Sequential substitutions in an antibody Fv directed at a Nudix hydrolase domain-containing protein

The target was a Nudix hydrolase domain-containing protein from Paenibacillus: MKSNGRGTLSMIIKKRAQAILIENGRLLMVRHFDTTIGQHYWCLPGGGIEQGEMPEQAVVRELQEETGLTVRITDHLGEQYFAGVSHGYAATVTFAAVAVAGTLALGYDPEHADWDVKFLQEVAWRPIDGLLMDKLERYFFRKRKIILR
The starting binder was an antibody Fv, given as its heavy-chain and light-chain variable domains: VH: QVQLVQSGGGVVQPRRSLRLSCAASGFTFTGAASHWVRQAPGKGLEWVAVIKYGGGYKYYADSVKGRFTVSRDNSKNTLYLQMNSLRAEDTSVYYCARYDIYRNKVTRRVTLHVTWGQGTLVTVSS VL: QPVLTQPPSASGSPGQRVTISCSGSSSLSEDGNVNWYQQLPGTAPKLLIYSNDERPSGVPDRFSGSKSGTSASLAISGLQSEDEAVYYCAAVDPENSDDRVFGGGTKLTVL

Predicted structure:
Amino acid sequence: MKSNGRGTLSMIIKKRAQAILIENGRLLMVRHFDTTIGQHYWCLPGGGIEQGEMPEQAVVRELQEETGLTVRITDHLGEQYFAGVSHGYAATVTFAAVAVAGTLALGYDPEHADWDVKFLQEVAWRPIDGLLMDKLERYFFRKRKIILR
Amino acid sequence: QVQLVQSGGGVVQPRRSLRLSCAASGFTFTGAASHWVRQAPGKGLEWVAVIKYGGGYKYYADSVKGRFTVSRDNSKNTLYLQMNSLRAEDTSVYYCARYDIYRNKVTRRVTLHVTWGQGTLVTVSS
Amino acid sequence: QPVLTQPPSASGSPGQRVTISCSGSSSLSEDGNVNWYQQLPGTAPKLLIYSNDERPSGVPDRFSGSKSGTSASLAISGLQSEDEAVYYCAAVDPENSDDRVFGGGTKLTVL
Repeated sequence: MKSNGRGTLSMIIKKRAQAILIENGRLLMVRHFDTTIGQHYWCLPGGGIEQGEMPEQAVVRELQEETGLTVRITDHLGEQYFAGVSHGYAATVTFAAVAVAGTLALGYDPEHADWDVKFLQEVAWRPIDGLLMDKLERYFFRKRKIILR
Repeated sequence: QVQLVQSGGGVVQPRRSLRLSCAASGFTFTGAASHWVRQAPGKGLEWVAVIKYGGGYKYYADSVKGRFTVSRDNSKNTLYLQMNSLRAEDTSVYYCARYDIYRNKVTRRVTLHVTWGQGTLVTVSS
Repeated sequence: QPVLTQPPSASGSPGQRVTISCSGSSSLSEDGNVNWYQQLPGTAPKLLIYSNDERPSGVPDRFSGSKSGTSASLAISGLQSEDEAVYYCAAVDPENSDDRVFGGGTKLTVL
């Protein structure tokens, strides 16, 4: 549970682990529906780091669960912290990774109530246009621009 | 079928308080997000606040942060907006809106449906 | 301070196609989503489009939305007299804030 307002329930701050995979000029992305704002959004595949789990383990697990792909981490790109929360997370840990097995397939949502859950709606290799490249460089690759091949 | 019936508006002096109510029928307040949106006379729409029924997720517009509090009472199936330290610029018709998420279990496709209350006028006047 | 810019008015004849623009480089990021609302005179708003281009159940397919970068557009094809209303865009940016920001509204007149 999270809270962005004063005087409501406090929530344990959660970190998200996520991965950048780029193949043939396309970025692997997932589309979620966020029930708290009634909106779809595209993001990097990933998810919450579970108790006792290293961020690298969380990325590998979440990529398999959401996309059907087995991935290998190739680099640690950094952590980012938000002033509030973004889709239930106060911070993200981002890795670079490559797919080493599996076939892209839309993963499963957990059983859930109609609360506090993002519904996975789509998974795709999306073309990287100039705006997306600028965002990637601004937030993740500022010092590592040549990594993006 | 979801219906939202609003009450609690009226004329109030500056720096006073008022509580708006939005009573719902045809559903429970589990898992639905609810919003407050206002419209000053002759003006456009302004988002005010949101609450998620399943938890303490609440957001407020900067113009009302610290003065307004959104809440709900599940036993009465009613959403509230507590408005403190009212100012002349808070004069508006206030709408409540309920966002319902419908998920097809087979296709997993999610759709959004929004139900609005009829609106409640609040006038802040000396 | 976020701002969404809409033309204050638009017009068209029955059967024509009209578009209503919404732009906001500071309020509407590349990843931000746009909703569109219709408000008939004296009534509550009605959600017309969400997530840039999704229609809720019951909204005719002659209403469509699109977004490119920091600009969004609502298109109404086969214009009808009952489409005469004020149309608002609204932005949600889940990466930076969960706030919603409304445009100033576009009054559509059907001639």
The structures described here were computed, and so was every reported effect on binding; none was measured by experiment.

The first variant carried heavy-chain Arg109→Phe in CDR-H3, with residues counted sequentially along each chain as shown. In the starting design, the first parent, Arg109 made only slight contact with target Gln121. Should the binder carry Arg109→Phe, its affinity for the target was predicted to fall by a wide margin. The variant could not be placed reliably on the target. The substitution exchanged a charged side chain for an aromatic one, but the slight original contact does not explain so large a loss. The parent was kept.

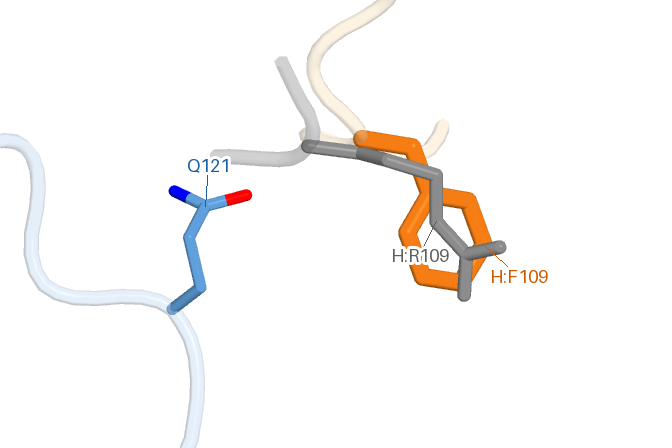
Heavy-chain Arg109→Phe laid onto the earlier design's pose, with the old side chain in gray, the new one in orange and target Gln121 in blue. Each close-up shows one of several predicted models, with close polar atoms joined by dashes; the text counts only contacts that most of the models share.

The next variant carried light-chain Glu54→Gly in CDR-L2. Glu54 had formed a salt bridge with target Arg31 and lain against target His40. Glu54→Gly was predicted to be an improvement. Gly54 made no lasting contact, and the modelled pose shifted: heavy-chain Ala33 now met Thr36, Tyr99 met Ile37, and Ile101 reached Phe119. Hydrogen bonds from heavy-chain Val110 and from light-chain Asn33 and Ser51 were lost. The new heavy-chain contacts may have outweighed the lost salt bridge. This variant became the parent.

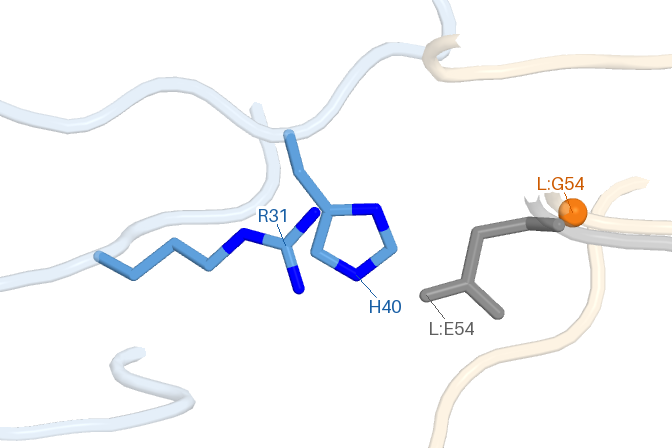
Light-chain Glu54→Gly, shown with target Arg31 and His40.

Three substitutions were then combined: heavy-chain His35→Gly in CDR-H1, heavy-chain Lys52→Leu in CDR-H2 and light-chain Asn33→Ser in CDR-L1. The His35 side chain had hydrogen-bonded to the backbone of target Thr36, which Lys52 also contacted. Asn33 had contacted target Gln39, with a hydrogen bond from its own backbone, while its side chain bonded to the backbone of His40. When the three were applied, contact with the target was predicted to weaken severely. No dependable placement was obtained. Glycine has no side chain with which to replace the histidine's hydrogen bond, which may have contributed, but the effects of the three cannot be separated. The parent stood.

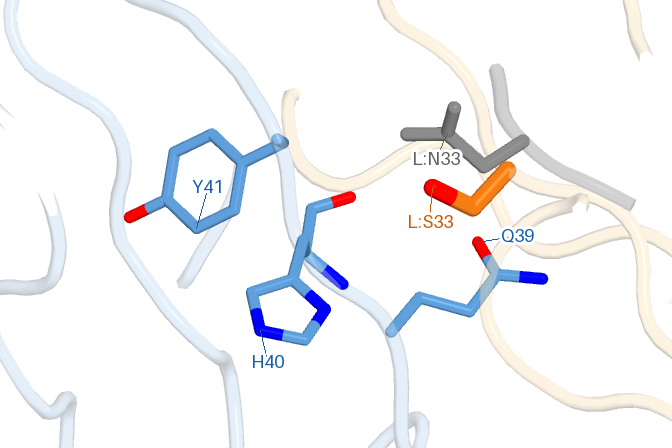
Light-chain Asn33→Ser laid onto the earlier design's pose, with target Gln39, His40 and Tyr41.

Heavy-chain Ile101→Val followed, in CDR-H3. Ile101 had sat against target Phe33, Thr35 and Phe119. With Ile101→Val installed, the binder was predicted to prove superior to its parent. Val101 kept all three contacts, as might be expected of a slightly smaller aliphatic side chain, and light-chain Glu95 gained a hydrogen bond to the backbone of Ala83. These modest changes do not clearly account for the gain. Val101 was carried forward.

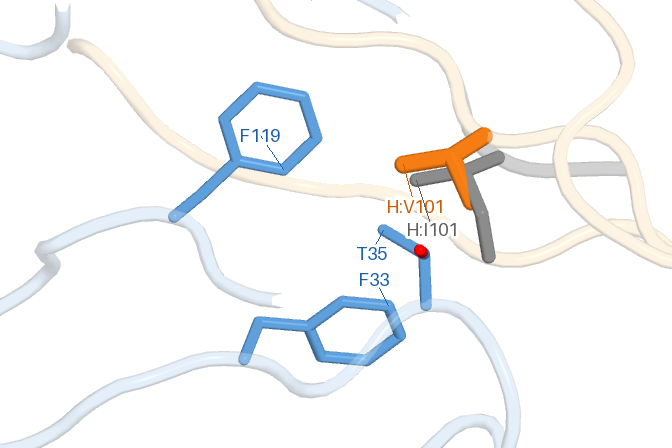
Heavy-chain Ile101→Val, shown with target Phe33, Thr35 and Phe119.

Light-chain Pro94→Ile was made in CDR-L3, where Pro94 had only brushed target Phe82 and Ser86. The bottom line on Pro94→Ile was poorer predicted binding. Ile94 gained contact with His87, and heavy-chain Tyr57 with Thr36. However, light-chain Glu95 lost its hydrogen bonds to Ala83 and Gly84, and heavy-chain Leu112 lost Phe33. The lost polar contacts may have outweighed the added hydrophobic surface. The parent kept Pro94.

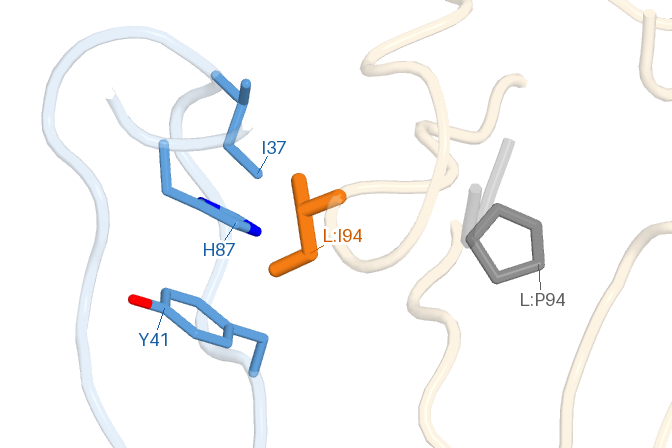
Light-chain Pro94→Ile, with the old binder laid onto the new pose and target Ile37, Tyr41 and His87 drawn.

The following variant joined heavy-chain Phe29→Tyr in CDR-H1 and heavy-chain Lys52→Ser in CDR-H2 with light-chain Pro94→Ile. Phe29 had no lasting target contact; Lys52 lay against Thr36 and hydrogen-bonded to it; Pro94 was as before. Should the binder carry all three, its affinity was predicted to rise. Tyr29 remained without contact, and Ser52 made only slight contact with Thr36 and Val117. Ile94 now lay against Tyr41 and His87, and its backbone hydrogen-bonded to Ser86 and His87. Heavy-chain Tyr59 also reached Val85. Since Pro94→Ile alone had been predicted to weaken binding, the gain depended on one or both of its partners, though which is unresolved. All three substitutions entered the parent.

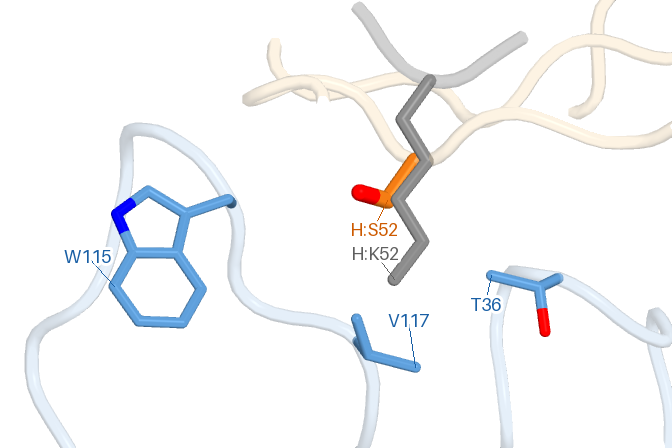
Heavy-chain Lys52→Ser, shown with target Thr36, Trp115 and Val117.

Light-chain Asn33→Ser was next applied alone. Asn33 still held Gln39 and the backbone of His40 as described above. Asn33→Ser was predicted to be an improvement. Ser33 gave up Gln39 but kept the side-chain hydrogen bond to the His40 backbone, which a small polar residue can still supply. Elsewhere, light-chain Glu30 gained a salt bridge with Arg126, and heavy-chain Tyr59 gained contact with Gly84, while heavy-chain Leu112 and light-chain Tyr50 lost Phe33. Ser33 was added to the parent.

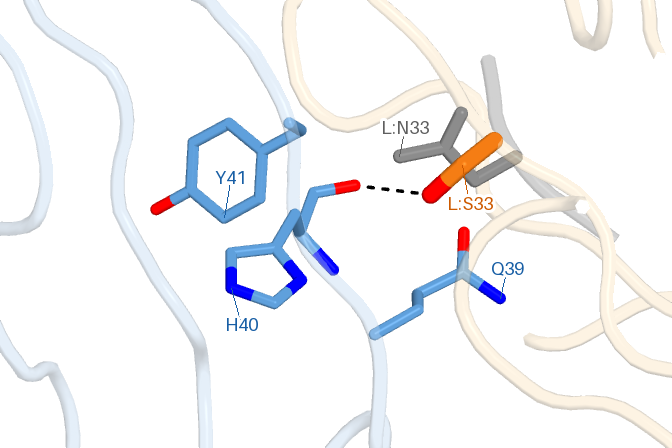
Light-chain Asn33→Ser, shown with target Gln39, His40 and Tyr41.

Light-chain Ser29→Leu, also in CDR-L1, replaced a residue hydrogen-bonded to target Lys135. When Ser29→Leu was applied, contact with the target was predicted to weaken. Leu29 made no lasting contact, and the Glu30 salt bridge with Arg126 was lost as well. The likely reason is that leucine's nonpolar side chain cannot hydrogen-bond to the lysine. The parent was unchanged.

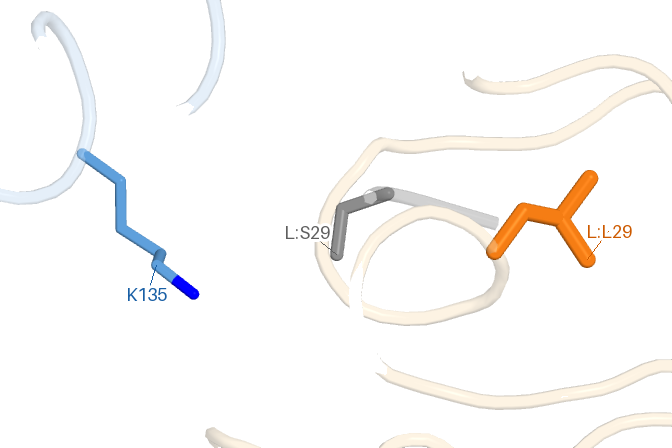
Light-chain Ser29→Leu, shown with target Lys135.

Light-chain Ser97→Ile was made in CDR-L3, where Ser97 lay at the margin of target Val85 and Ser86. With Ser97→Ile installed, the binder was predicted to prove inferior to the parent. Ile97 made equally slight contact, now with Ser86 and His87. Heavy-chain Tyr59 lost Gly84 and Val85, and light-chain Asn35 lost its hydrogen bond to Gln39. The extra hydrophobic bulk apparently found little to bury against. Ser97 was retained.

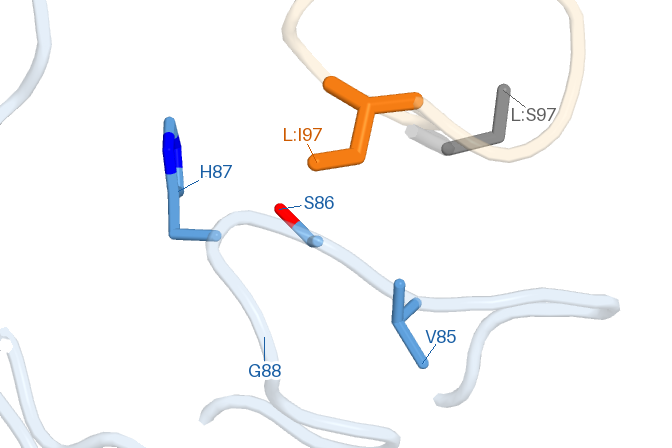
Light-chain Ser97→Ile, shown with target Val85, Ser86, His87 and Gly88.

Heavy-chain Val110→Pro altered a CDR-H3 residue that contacted target Phe33 and Gln121. The bottom line on Val110→Pro was predicted binding essentially unaffected. Pro110 kept both contacts and added His40 and Phe119, but heavy-chain Tyr57, Tyr59 and Tyr99 lost contacts with Thr36, Gly84 and Gly38, respectively. Gains and losses may simply have offset one another. The parent kept Val110.

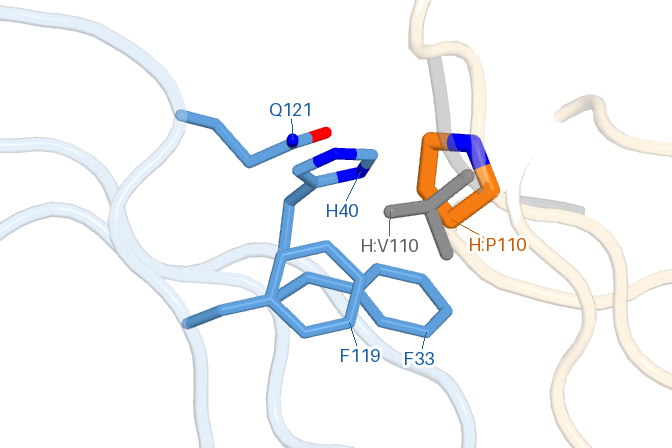
Heavy-chain Val110→Pro, shown with target Phe33, His40, Phe119 and Gln121.

Another variant combined heavy-chain Val110→Met and Leu112→Phe in CDR-H3 with light-chain Ala91→Tyr in CDR-L3. Val110 contacted Phe33 and Gln121, Leu112 contacted Gly38, and Ala91 only grazed Gln39. Should the binder carry these three, its affinity was predicted to fall sharply. Met110 added Phe119, and Phe112 exchanged Gly38 for Phe33, while Tyr91 made no lasting contact. The backbone hydrogen bond from heavy-chain Arg108 to Gln121 disappeared. All three side chains were larger than those they replaced, which may have disturbed the fit, but no single one can be blamed. The parent stood.

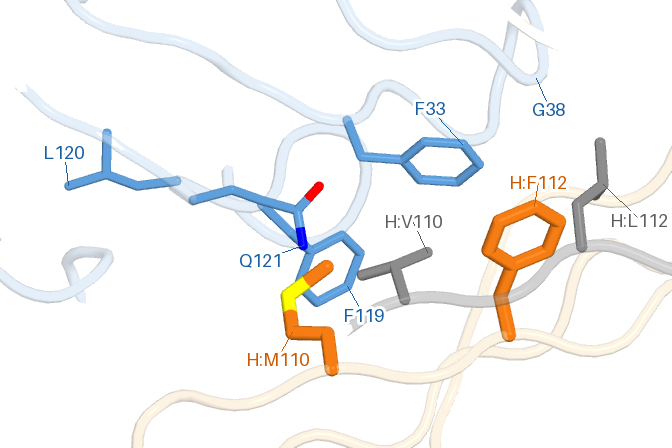
Heavy-chain Val110→Met and Leu112→Phe, shown with target Phe33, Gly38, Phe119, Leu120 and Gln121.

Light-chain Ser51→Tyr was tried in CDR-L2. The Ser51 side chain had hydrogen-bonded to both the backbone and the side chain of target His40. Ser51→Tyr was predicted to be a severe setback. Tyr51 lay against Gln39 instead, and both hydrogen bonds were gone, as was the Glu30 salt bridge with Arg126. The much larger aromatic residue probably could not occupy the serine's place beside His40. Ser51 was retained.

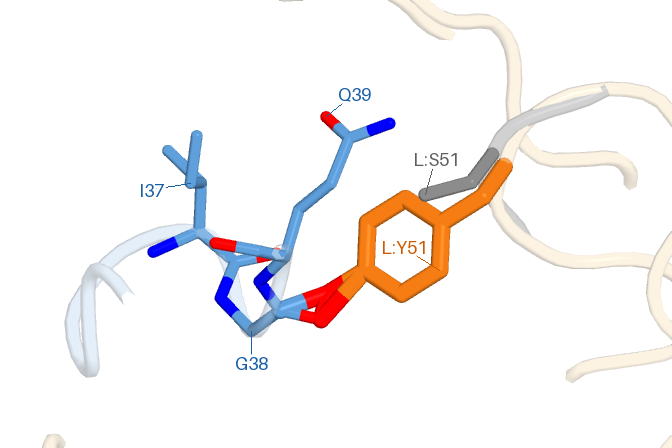
Light-chain Ser51→Tyr, with the old binder laid onto the new pose and target Ile37, Gly38 and Gln39 drawn.

Light-chain Ile94→Ala tested the CDR-L3 residue that now contacted target Ile37, Tyr41 and His87 and hydrogen-bonded to Ser86 through its backbone. When Ile94→Ala was applied, contact with the target was predicted to weaken. Ala94 kept the backbone bond and His87 but lost Ile37 and Tyr41, consistent with its smaller hydrophobic surface. The parent kept Ile94.

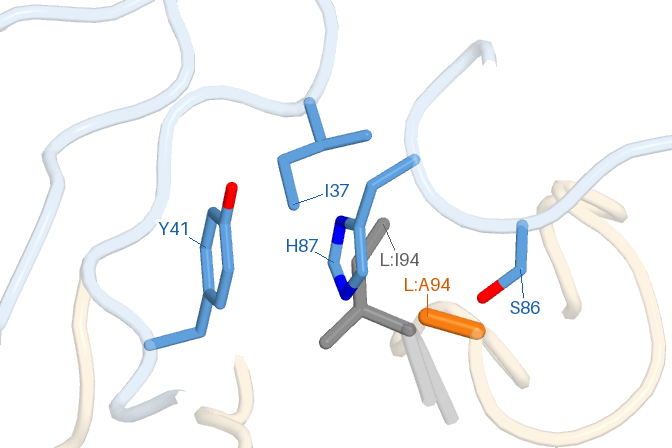
Light-chain Ile94→Ala, shown with target Ile37, Tyr41, Ser86 and His87.

Light-chain Ser51→Asp was then combined with Ala90→Leu and Ser97→Arg, both in CDR-L3. Ser51 held His40 as before, while Ala90 and Ser97 made only slight contacts, with Gln39 and with Val85 and Ser86. With the three installed, the binder was predicted to prove roughly equivalent to the parent. Asp51 preserved both hydrogen bonds to His40, and Leu90 met Ile37; Arg97 remained marginal. Salt bridges from heavy-chain Arg108 to Asp109 and from light-chain Glu30 to Arg126 were lost, perhaps offsetting the gains. None of the three was adopted.

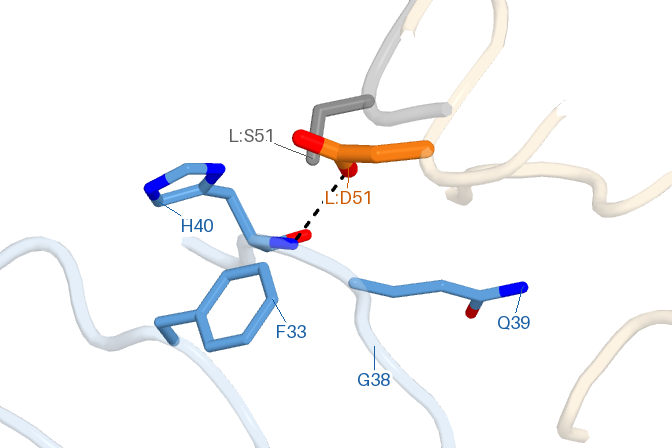
Light-chain Ser51→Asp, shown with target Phe33, Gly38, Gln39 and His40.

A further combination comprised heavy-chain Arg108→Trp in CDR-H3, light-chain Ser51→His and light-chain Ile94→Leu. Arg108 had formed a salt bridge with target Asp109, side-chain hydrogen bonds to the backbones of Gly107 and Leu120, and a backbone hydrogen bond to Gln121. Ser51 and Ile94 held their established contacts. The bottom line on this combination was much poorer predicted binding. Trp108 kept Leu106 and the Gln121 bond but, being uncharged, could not maintain the salt bridge. His51 lost the hydrogen bonds to His40, and Leu94 lost lasting contact. The individual shares of the loss remain unknown. The parent was unchanged.

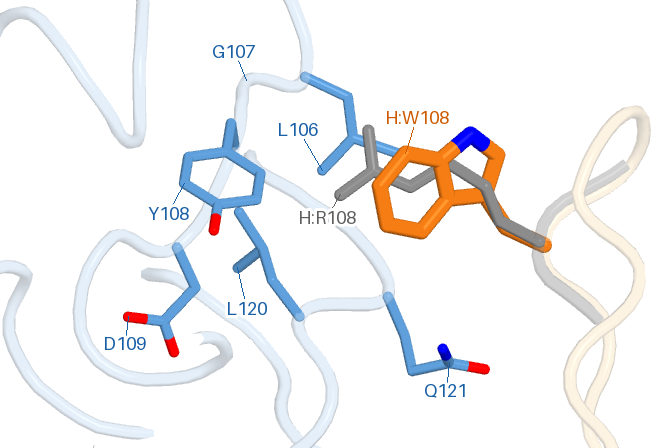
Heavy-chain Arg108→Trp, shown with target Leu106, Gly107, Tyr108, Asp109, Leu120 and Gln121.

Light-chain Ser33→Ala removed the hydroxyl that had bonded to the backbone of target His40. Should the binder carry Ser33→Ala, its affinity was predicted to fall. Ala33 contacted Gln39, including through a backbone hydrogen bond, but its nonpolar side chain could not replace the bond to His40, a likely cause of the loss. Ser33 was retained.

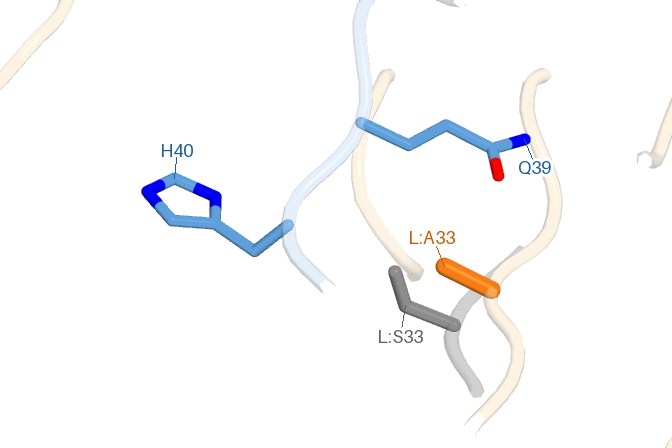
Light-chain Ser33→Ala, shown with target Gln39 and His40.

The best design overall was therefore the variant that introduced Ser33. It carried heavy-chain Phe29→Tyr, Lys52→Ser and Ile101→Val with light-chain Asn33→Ser, Glu54→Gly and Pro94→Ile, and was predicted to bind far better than the starting design.
Final design, heavy-chain and light-chain variable domains: VH: QVQLVQSGGGVVQPRRSLRLSCAASGFTYTGAASHWVRQAPGKGLEWVAVISYGGGYKYYADSVKGRFTVSRDNSKNTLYLQMNSLRAEDTSVYYCARYDVYRNKVTRRVTLHVTWGQGTLVTVSS VL: QPVLTQPPSASGSPGQRVTISCSGSSSLSEDGSVNWYQQLPGTAPKLLIYSNDGRPSGVPDRFSGSKSGTSASLAISGLQSEDEAVYYCAAVDIENSDDRVFGGGTKLTVL

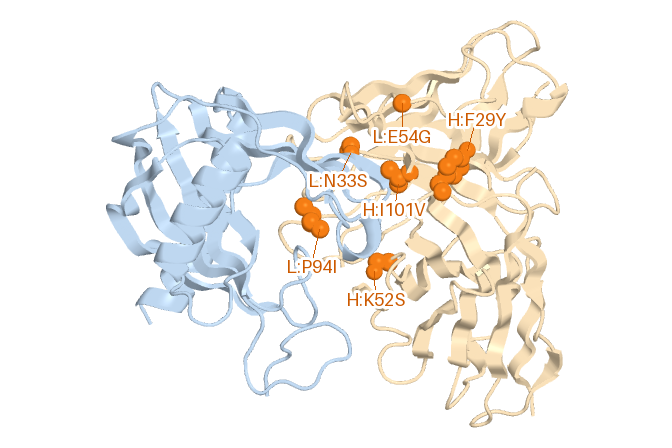
The whole final complex, with the target in pale blue, the binder in pale orange and the side chains that differ from the start as orange spheres.

Taken together, the predictions favored a binder that met target His40 with small polar side chains. At light-chain position 33, serine surpassed both asparagine and alanine. At position 51, serine served well and tyrosine poorly; aspartate was tolerated, though only in company. Light-chain position 94 favored isoleucine over alanine in the final setting, against target Ile37, Tyr41 and His87, but its initial benefit required accompanying changes. Light-chain position 29 called for a polar residue facing Lys135, and position 97 for serine rather than isoleucine.

On the heavy chain, position 101 suited a compact aliphatic residue among Phe33, Thr35 and Phe119, while position 110 accepted valine or proline. Arg108 appeared worth keeping for Asp109, although its replacement was never tested alone. Arg109 also appeared worth keeping, for reasons its contacts do not reveal. The predictions advised against large aromatic residues at light-chain position 51 and nonpolar ones at 29 and 33. They also cautioned against assuming that every salt bridge helps, since losing the one from light-chain Glu54 accompanied a predicted gain.